Side-chain replacements in a minibinder against a HigB family toxin

The target, a type II toxin-antitoxin system HigB family toxin from a Poribacteria bacterium: MRIDRENELAKFAERHPNTRASLNHWAQLMREGSFKSIIELREAFGRVAPVKVRPKRFNRDSITLTVFNISGNDARLIAVVHYAKQVVIIDQVLTHDEYDTGNWRK

The starting binder, 81 residues long: NSLDGLSLLDVPFLAADILDEIEKNAKNPEEIVSKIREKLRYFKERARRSSGKERRKYALLYEVFQVFLEEYEKKAARRRQ

Predicted complex (target, then binder):
């Protein structure tokens, strides 16, 4: 799949160097693979979960974010996955504490 | 108990673990869908009987399992074409 906003991985890894190898591995698997659903993502990446979010403003339709657990609990990678287009858009990479605030859902 | 100590936003990963168990123990794809539907009924009922943080956790389990159901139903439809 093609990765959009991939520089977010390097930015996070600069602040959290212990996550660099796991983030690079994630990017390699994502580039080399062709995933048709979250079922296939879970087979390849292990701990992956969908989260529906409902924008509060103009768009009432829910969107599904895909959250990857990276490097044990050291990072959460939040992405929008377009299976038909084979594109992954990285929304944010967060620490577990940042993830728990829930601000990424807004 | 089972949800105590778990942060609300780690609940989706619990849902993924529950689905892993269903997939490992199911004999065929129809049983997977049936077990997902059983979990959906359970989570909905537990959310209705709960309040506060517990209610929100069961509501989130329900939402995640709806996504899992949708994907398995799409997979089943593709196999018929």

The binder's first helix runs from the target's Tyr99 and Asp100, across the strand residues Val48 to Val51, to a basic patch at Arg47 and Arg42. Its third helix lies against the target's Pro50 and Ile39. All structures and binding changes here are computed by a structure prediction model, and none is measured. Each variant is built on the running best and compared with it, and replacements are always in the binder.

1. Pro12→Met has a strongly unfavorable predicted effect on binding. Pro12, in the first helix, rests against the target's Val51, and with methionine the model cannot place the binder reliably. A long, flexible side chain may not fit where the compact ring does, though there are no new contacts to check that against. Proline stays.

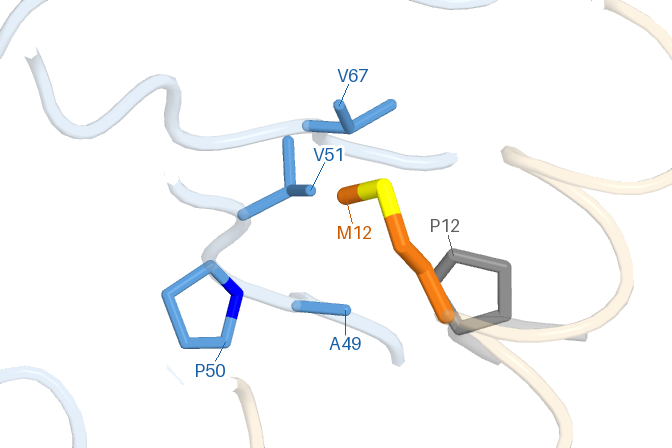
Pro12→Met near the target's Ala49, Pro50, Val51 and Val67, with the old side chain gray, the new one orange and target residues blue. Throughout, dashed lines are the polar contacts of just the one model drawn; the text counts only contacts that most of the models share.

2. For the variant with Leu9→Ile and Leu19→Val, both in the first helix, predicted affinity stays about level. Ile9 keeps leucine's backbone hydrogen bond to the target's Tyr99 and its packing against Tyr99 and Asp100, but no longer reaches Trp104 or Arg105. Val19 loses touch with the target's Arg42, as does the Glu23 salt bridge, while the binder's Ala16 and Phe68 now pack against that arginine. The gains may offset the losses. Neither replacement is kept.

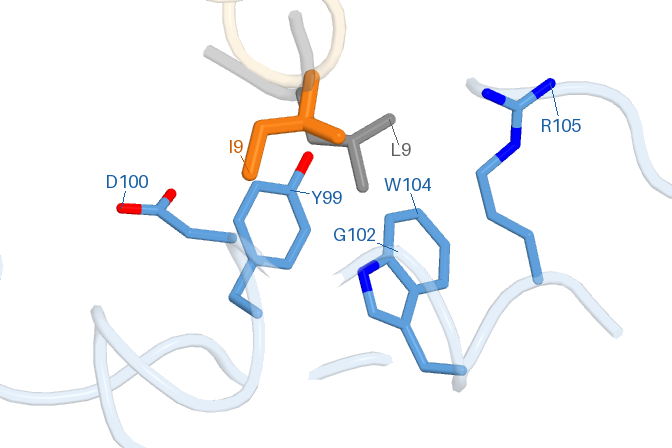
Leu9→Ile beside the target's Tyr99, Asp100, Trp104 and Arg105.

3. After Glu71→Gln, modelled binding is reduced. This third-helix glutamate lies against the target's Ser37 and Ile39, and glutamine retains only the Ile39 contact. It sheds the charge while keeping nearly the same bulk, so simply neutralizing this position does not seem to help. The starting design remains the running best.

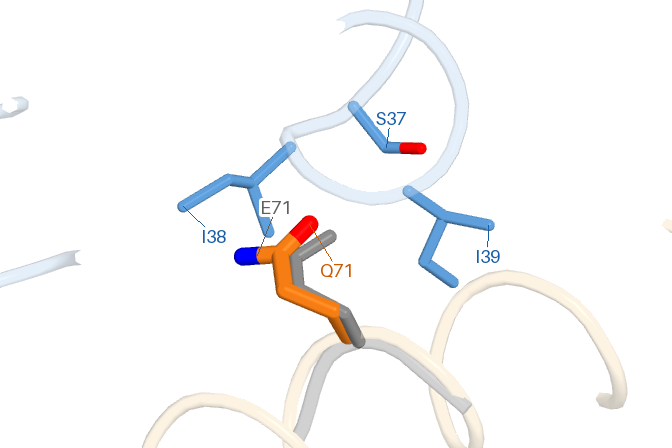
Glu71→Gln with the target's Ser37, Ile38 and Ile39.

4. Glu23→Gln with Glu70→Asn has an unfavorable predicted effect. In the first helix, Glu23's salt bridge to the target's Arg42 becomes a hydrogen bond from a neutral amide. Position 70, in the third helix, has no lasting target contact either way. Weaker attraction to the arginine is a plausible cause, but the two replacements cannot be separated, and both are dropped.

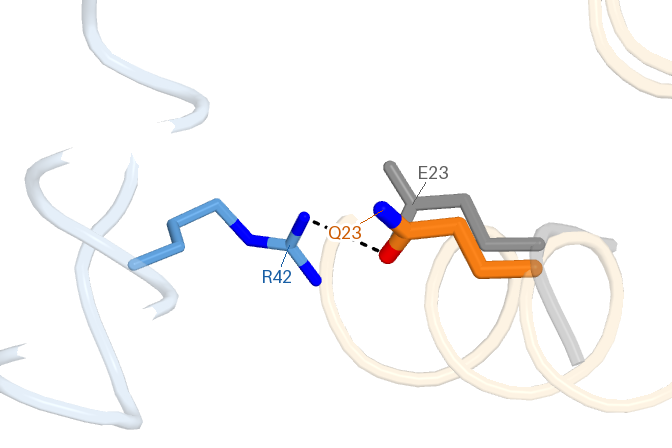
Glu23→Gln next to the target's Arg42.

5. For the Leu9→Asn variant, predicted affinity rises sharply. Asparagine gives up leucine's contacts with the target's Trp104 and Arg105, keeps those with Tyr99 and Asp100, and adds a hydrogen bond to the Asp100 backbone. Isoleucine made no such bond, which suggests that this spot rewards a short polar group able to pair with the main chain. The binder's Phe13 also shifts from the target's Val48 and Ala49 toward Tyr99, and Glu71 picks up the target's Ile38. This becomes the running best.

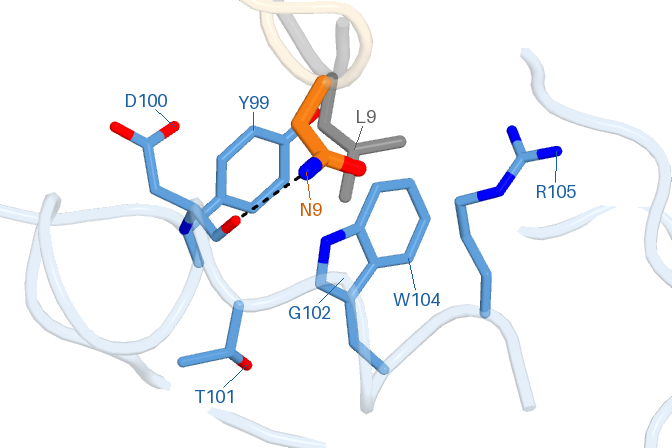
Leu9→Asn among the target's Tyr99, Asp100, Thr101, Trp104 and Arg105.

6. With Glu71→Ala, modelled binding improves. Glutamate now lies against the target's Ile38 and Ile39, whereas alanine touches Ile39 alone. The binder's Phe13 also leaves Tyr99 and returns to the target's Val48 and Ala49. Since glutamine did not help, the likely benefit is smaller size, with a methyl group letting the helix settle against a hydrophobic surface. Ala71 is carried forward.

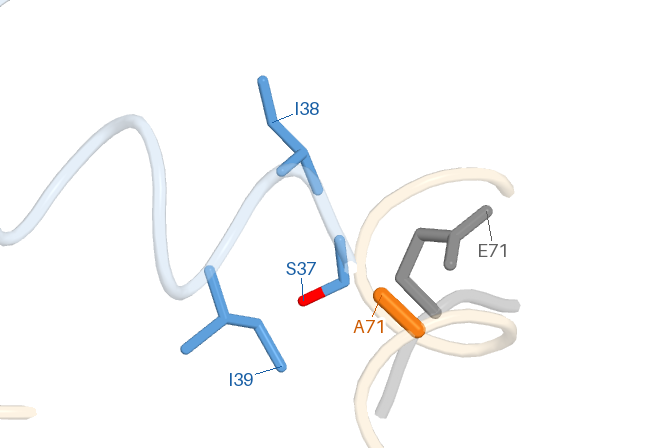
Glu71→Ala facing the target's Ser37, Ile38 and Ile39.

7. The predicted effect of Phe68→Trp is strongly unfavorable. This third-helix phenylalanine packs against the target's Ile38 and Pro50. Tryptophan keeps both and extends to Ile39 and Arg42, but the backbone hydrogen bond between the binder's Ala16 and that arginine disappears. The larger ring may push Arg42 out of position, a cost that the extra packing and a new salt bridge from Glu63 to the target's Arg54 apparently cannot repay. Phe68 stays.

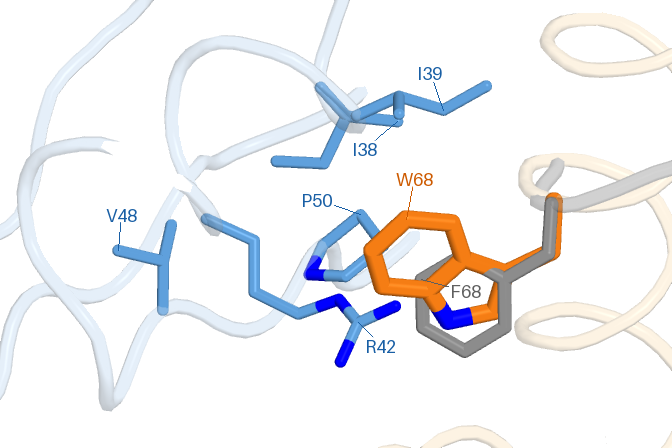
Phe68→Trp surrounded by the target's Ile38, Ile39, Arg42, Val48 and Pro50.

8. For the Ala71→Met variant, predicted affinity falls steeply. Alanine sits against the target's Ile39, and the methionine version yields no trustworthy model of the complex. Methionine would normally suit an isoleucine neighbor, so lack of room is the more likely problem. Alanine is retained.

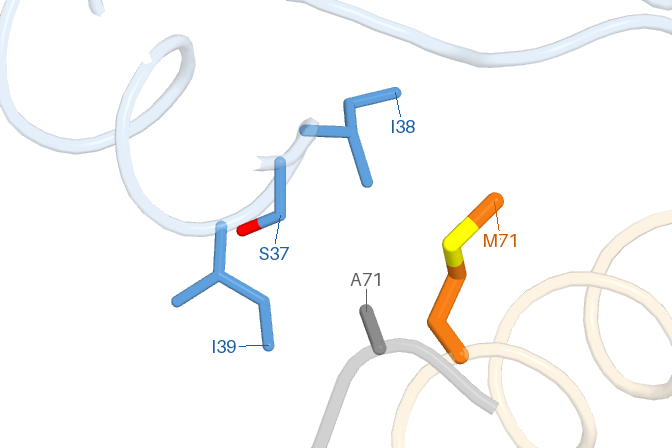
Ala71→Met close to the target's Ser37, Ile38 and Ile39.

9. After Glu23→Gln with Ala71→Trp, modelled binding is greatly reduced. Gln23 trades the salt bridge with the target's Arg42 for packing on Ile39, and Trp71 spreads over Ser37 and Ile39. Arg42 also loses its hydrogen bond to the binder's Ala16 and its contact with Leu19, pairing with Asp17 instead. Crowding at 71 would fit the earlier variants, but the lost charge at 23 could contribute too. Neither is kept.

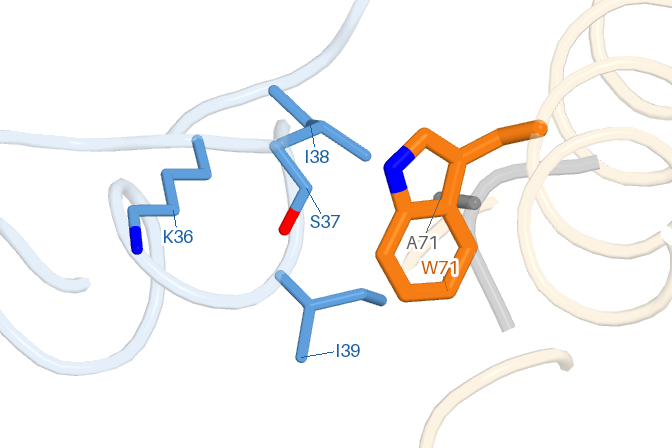
Ala71→Trp alongside the target's Lys36, Ser37, Ile38 and Ile39.

10. Asp20→Thr with Gln66→Glu has a favorable predicted effect. In the first helix, Thr20 hydrogen-bonds to the target's Arg42 where aspartate formed a salt bridge. Position 66, in the third helix, makes no persistent target contact before or after. With Glu23 already pairing with Arg42, a second acid may be unnecessary, but the contacts do not explain the gain or show which replacement supplies it. Both join the running best.

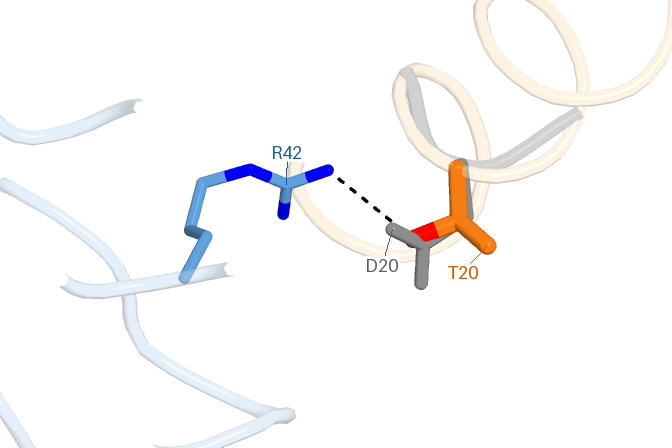
Asp20→Thr beside the target's Arg42.

11. For the Val33→Ile variant, predicted affinity stays roughly level. Position 33 is in the second helix, and neither side chain engages the target. Contacts do appear from the binder's Asn9 to the target's Arg105 and from the binder's Lys75 to the target's Ile39, without a clear benefit. Valine stays.

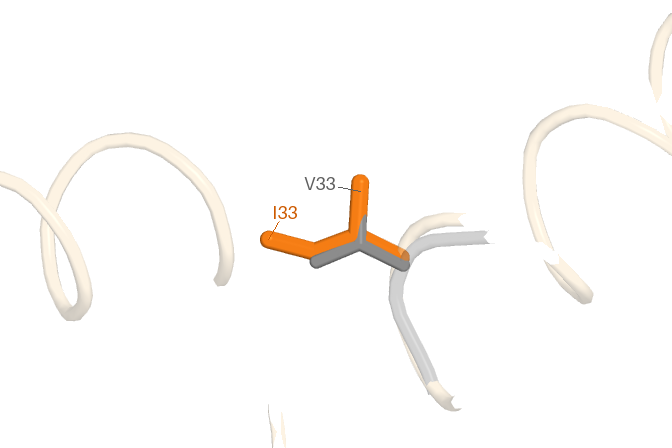
Val33→Ile, with no target residue near enough to draw.

12. With Ala71→Met, now alongside Thr20 and Glu66, modelled binding is greatly reduced. This time the complex can be modelled, and methionine touches the target's Ile39 just as alanine does. The added length finds no new partner. A similar loss in two backgrounds strengthens the inference that this position needs to be small, and Ala71 remains.

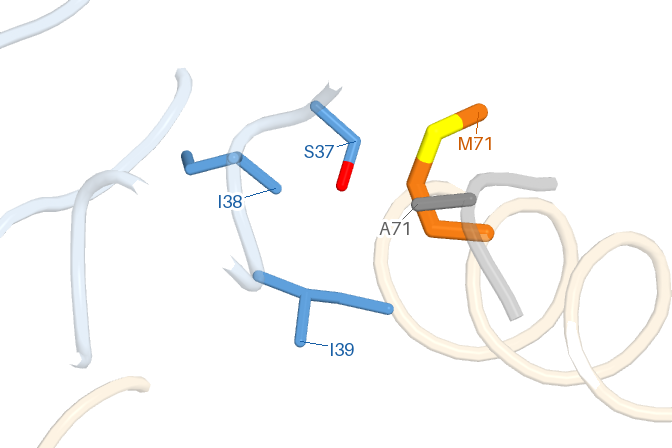
Ala71→Met with the target's Ser37, Ile38 and Ile39.

13. The predicted effect of Asp17→Trp is strongly unfavorable. Asp17, in the first helix, forms a salt bridge with Arg47 in a target loop, and with tryptophan the model finds no dependable binding arrangement. An indole can stack on arginine, but it cannot replace the charge pairing and needs far more space. Either could explain the result, and aspartate stays.

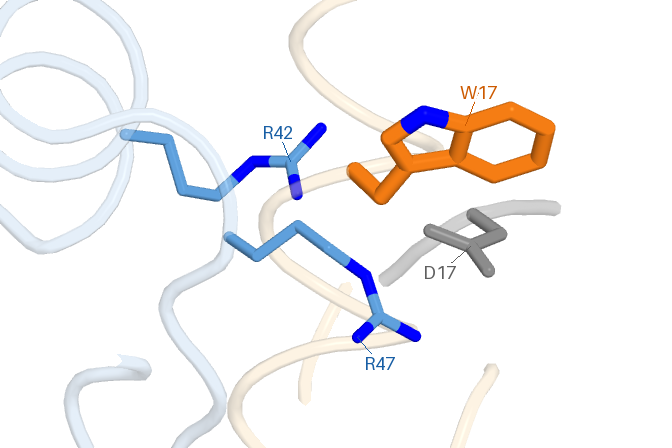
Asp17→Trp, overlaid on the earlier design's pose, with the target's Arg42 and Arg47.

14. For the Arg37→Lys variant, predicted affinity is essentially level. This second-helix position makes no sustained target contact with either residue. The positive charge is preserved as well, so there is little reason to expect an effect on the interface. The running best keeps arginine.

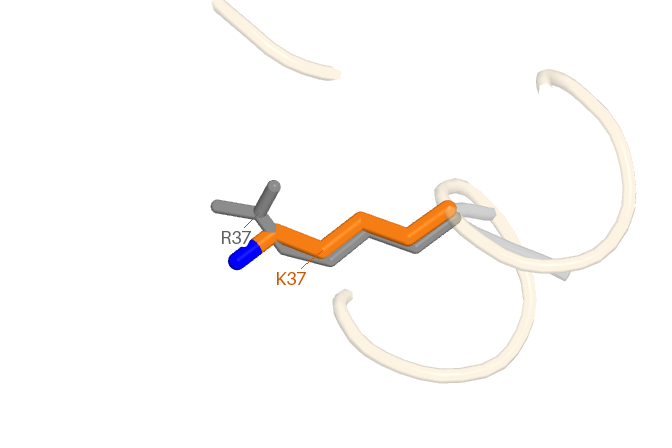
Arg37→Lys, with no target residue within drawing range.

15. After Asp10→Glu with Ile32→Thr, modelled binding is about unchanged. In the running best, Asp10 in the first helix sits near the like charge of the target's Asp100. The longer glutamate reaches the target's Arg76 for a salt bridge but remains close to Asp100, so repulsion may still limit any benefit. Position 32, in the second helix, stays clear of the target. The pair is not adopted.

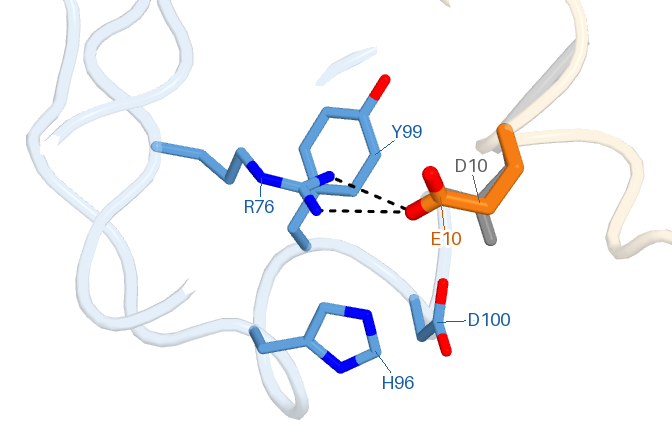
Asp10→Glu near the target's Arg76, His96, Tyr99 and Asp100.

16. Arg78→Glu has no appreciable predicted effect. Near the end of the third helix, Arg78 only grazes the target's Lys36. Reversing the charge could in principle attract that lysine, but glutamate forms no stable contact with it. The position is probably too peripheral to matter, and arginine stays.

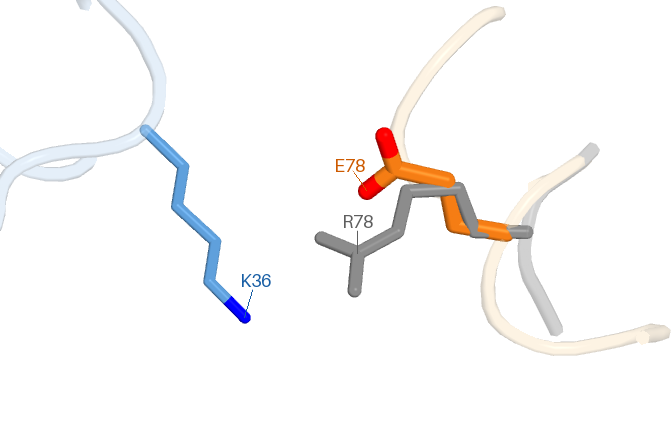
Arg78→Glu and the target's Lys36.

17. For the Leu19→Lys variant, predicted affinity falls sharply. Leucine packs against the target's Arg42, whereas lysine puts a positive charge beside it. The binder's Glu23 loses its salt bridge to Arg42, and Phe13 loses contact with the target's Arg76. The Val19 variant also lacked the leucine packing and that salt bridge yet held level, which points to charge repulsion as the likelier cause. Leu19 is retained.

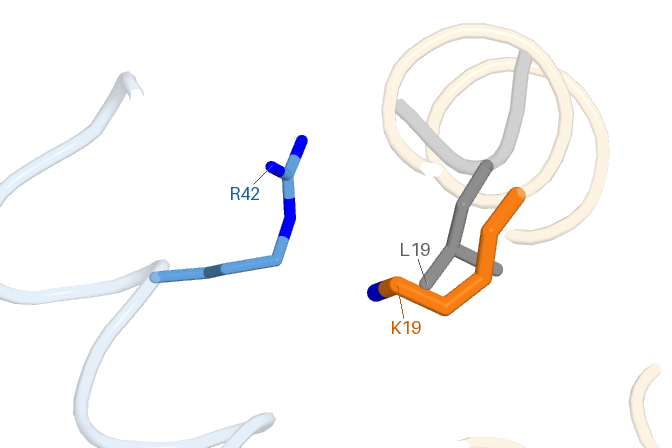
Leu19→Lys next to the target's Arg42.

18. With Glu63→Phe, modelled binding is reduced. Glu63, in the third helix, just brushes the target's Lys52. Phenylalanine packs against the target's Val51 and Lys52, while the binder's Val67 loses its own contact with Lys52. The ring may displace useful packing, and it also removes an acid from a basic neighborhood. Glutamate stays.

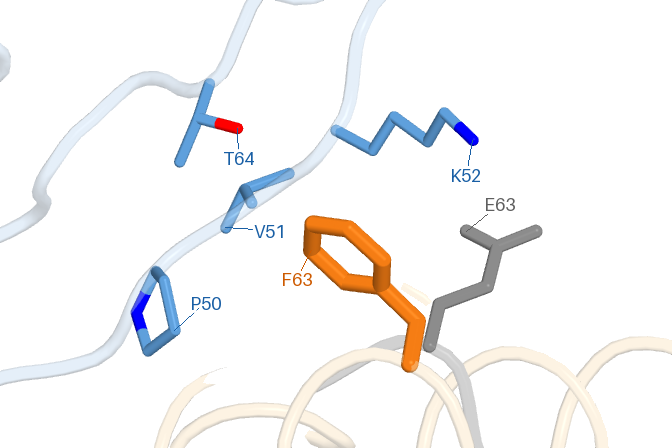
Glu63→Phe by the target's Pro50, Val51, Lys52 and Thr64.

The best design overall is variant 10, which carries Leu9→Asn, Asp20→Thr, Gln66→Glu and Glu71→Ala. It is predicted to bind far better than the starting design, and its interface is modelled with confidence.

The final sequence: NSLDGLSLNDVPFLAADILTEIEKNAKNPEEIVSKIREKLRYFKERARRSSGKERRKYALLYEVFEVFLEAYEKKAARRRQ

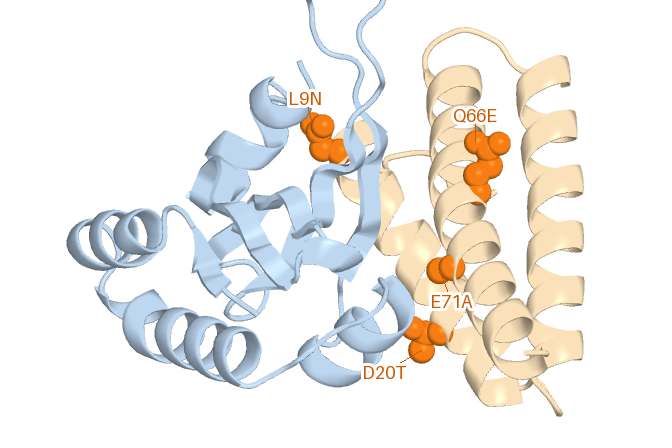
The whole final complex, with the target pale blue, the binder pale orange and the side chains that differ from the start as orange spheres.

For the binder's first helix, the predictions favor asparagine at 9, hydrogen-bonding to the target's backbone near Tyr99 and Asp100, and the compact Pro12 against Val51. Phe13, though never replaced, makes a broad contact across the target's Arg47, Val48, Ala49, Val67, Asn69 and Arg76. The basic patch appears to suit acidic or neutral partners: Asp17 for the target's Arg47, and the Ala16 backbone, Leu19, Thr20 and Glu23 around its Arg42. The support for Thr20 and Glu23 comes only from paired replacements.

For the third helix, they favor closely fitting hydrophobic side chains. The binder's Val64, Val67 and Phe68 cover the target's Pro50, while Ala71 and Tyr72 meet its Ile39, with a small residue preferred at 71.

The predictions argue against extra bulk at binder positions 12, 17, 63, 68 and 71, even where it adds contacts, and against a positive charge at 19 beside the target's Arg42. The replacements tried in the second helix and at 78 make little difference. What this target seems to reward is a snug fit with well-placed polar partners.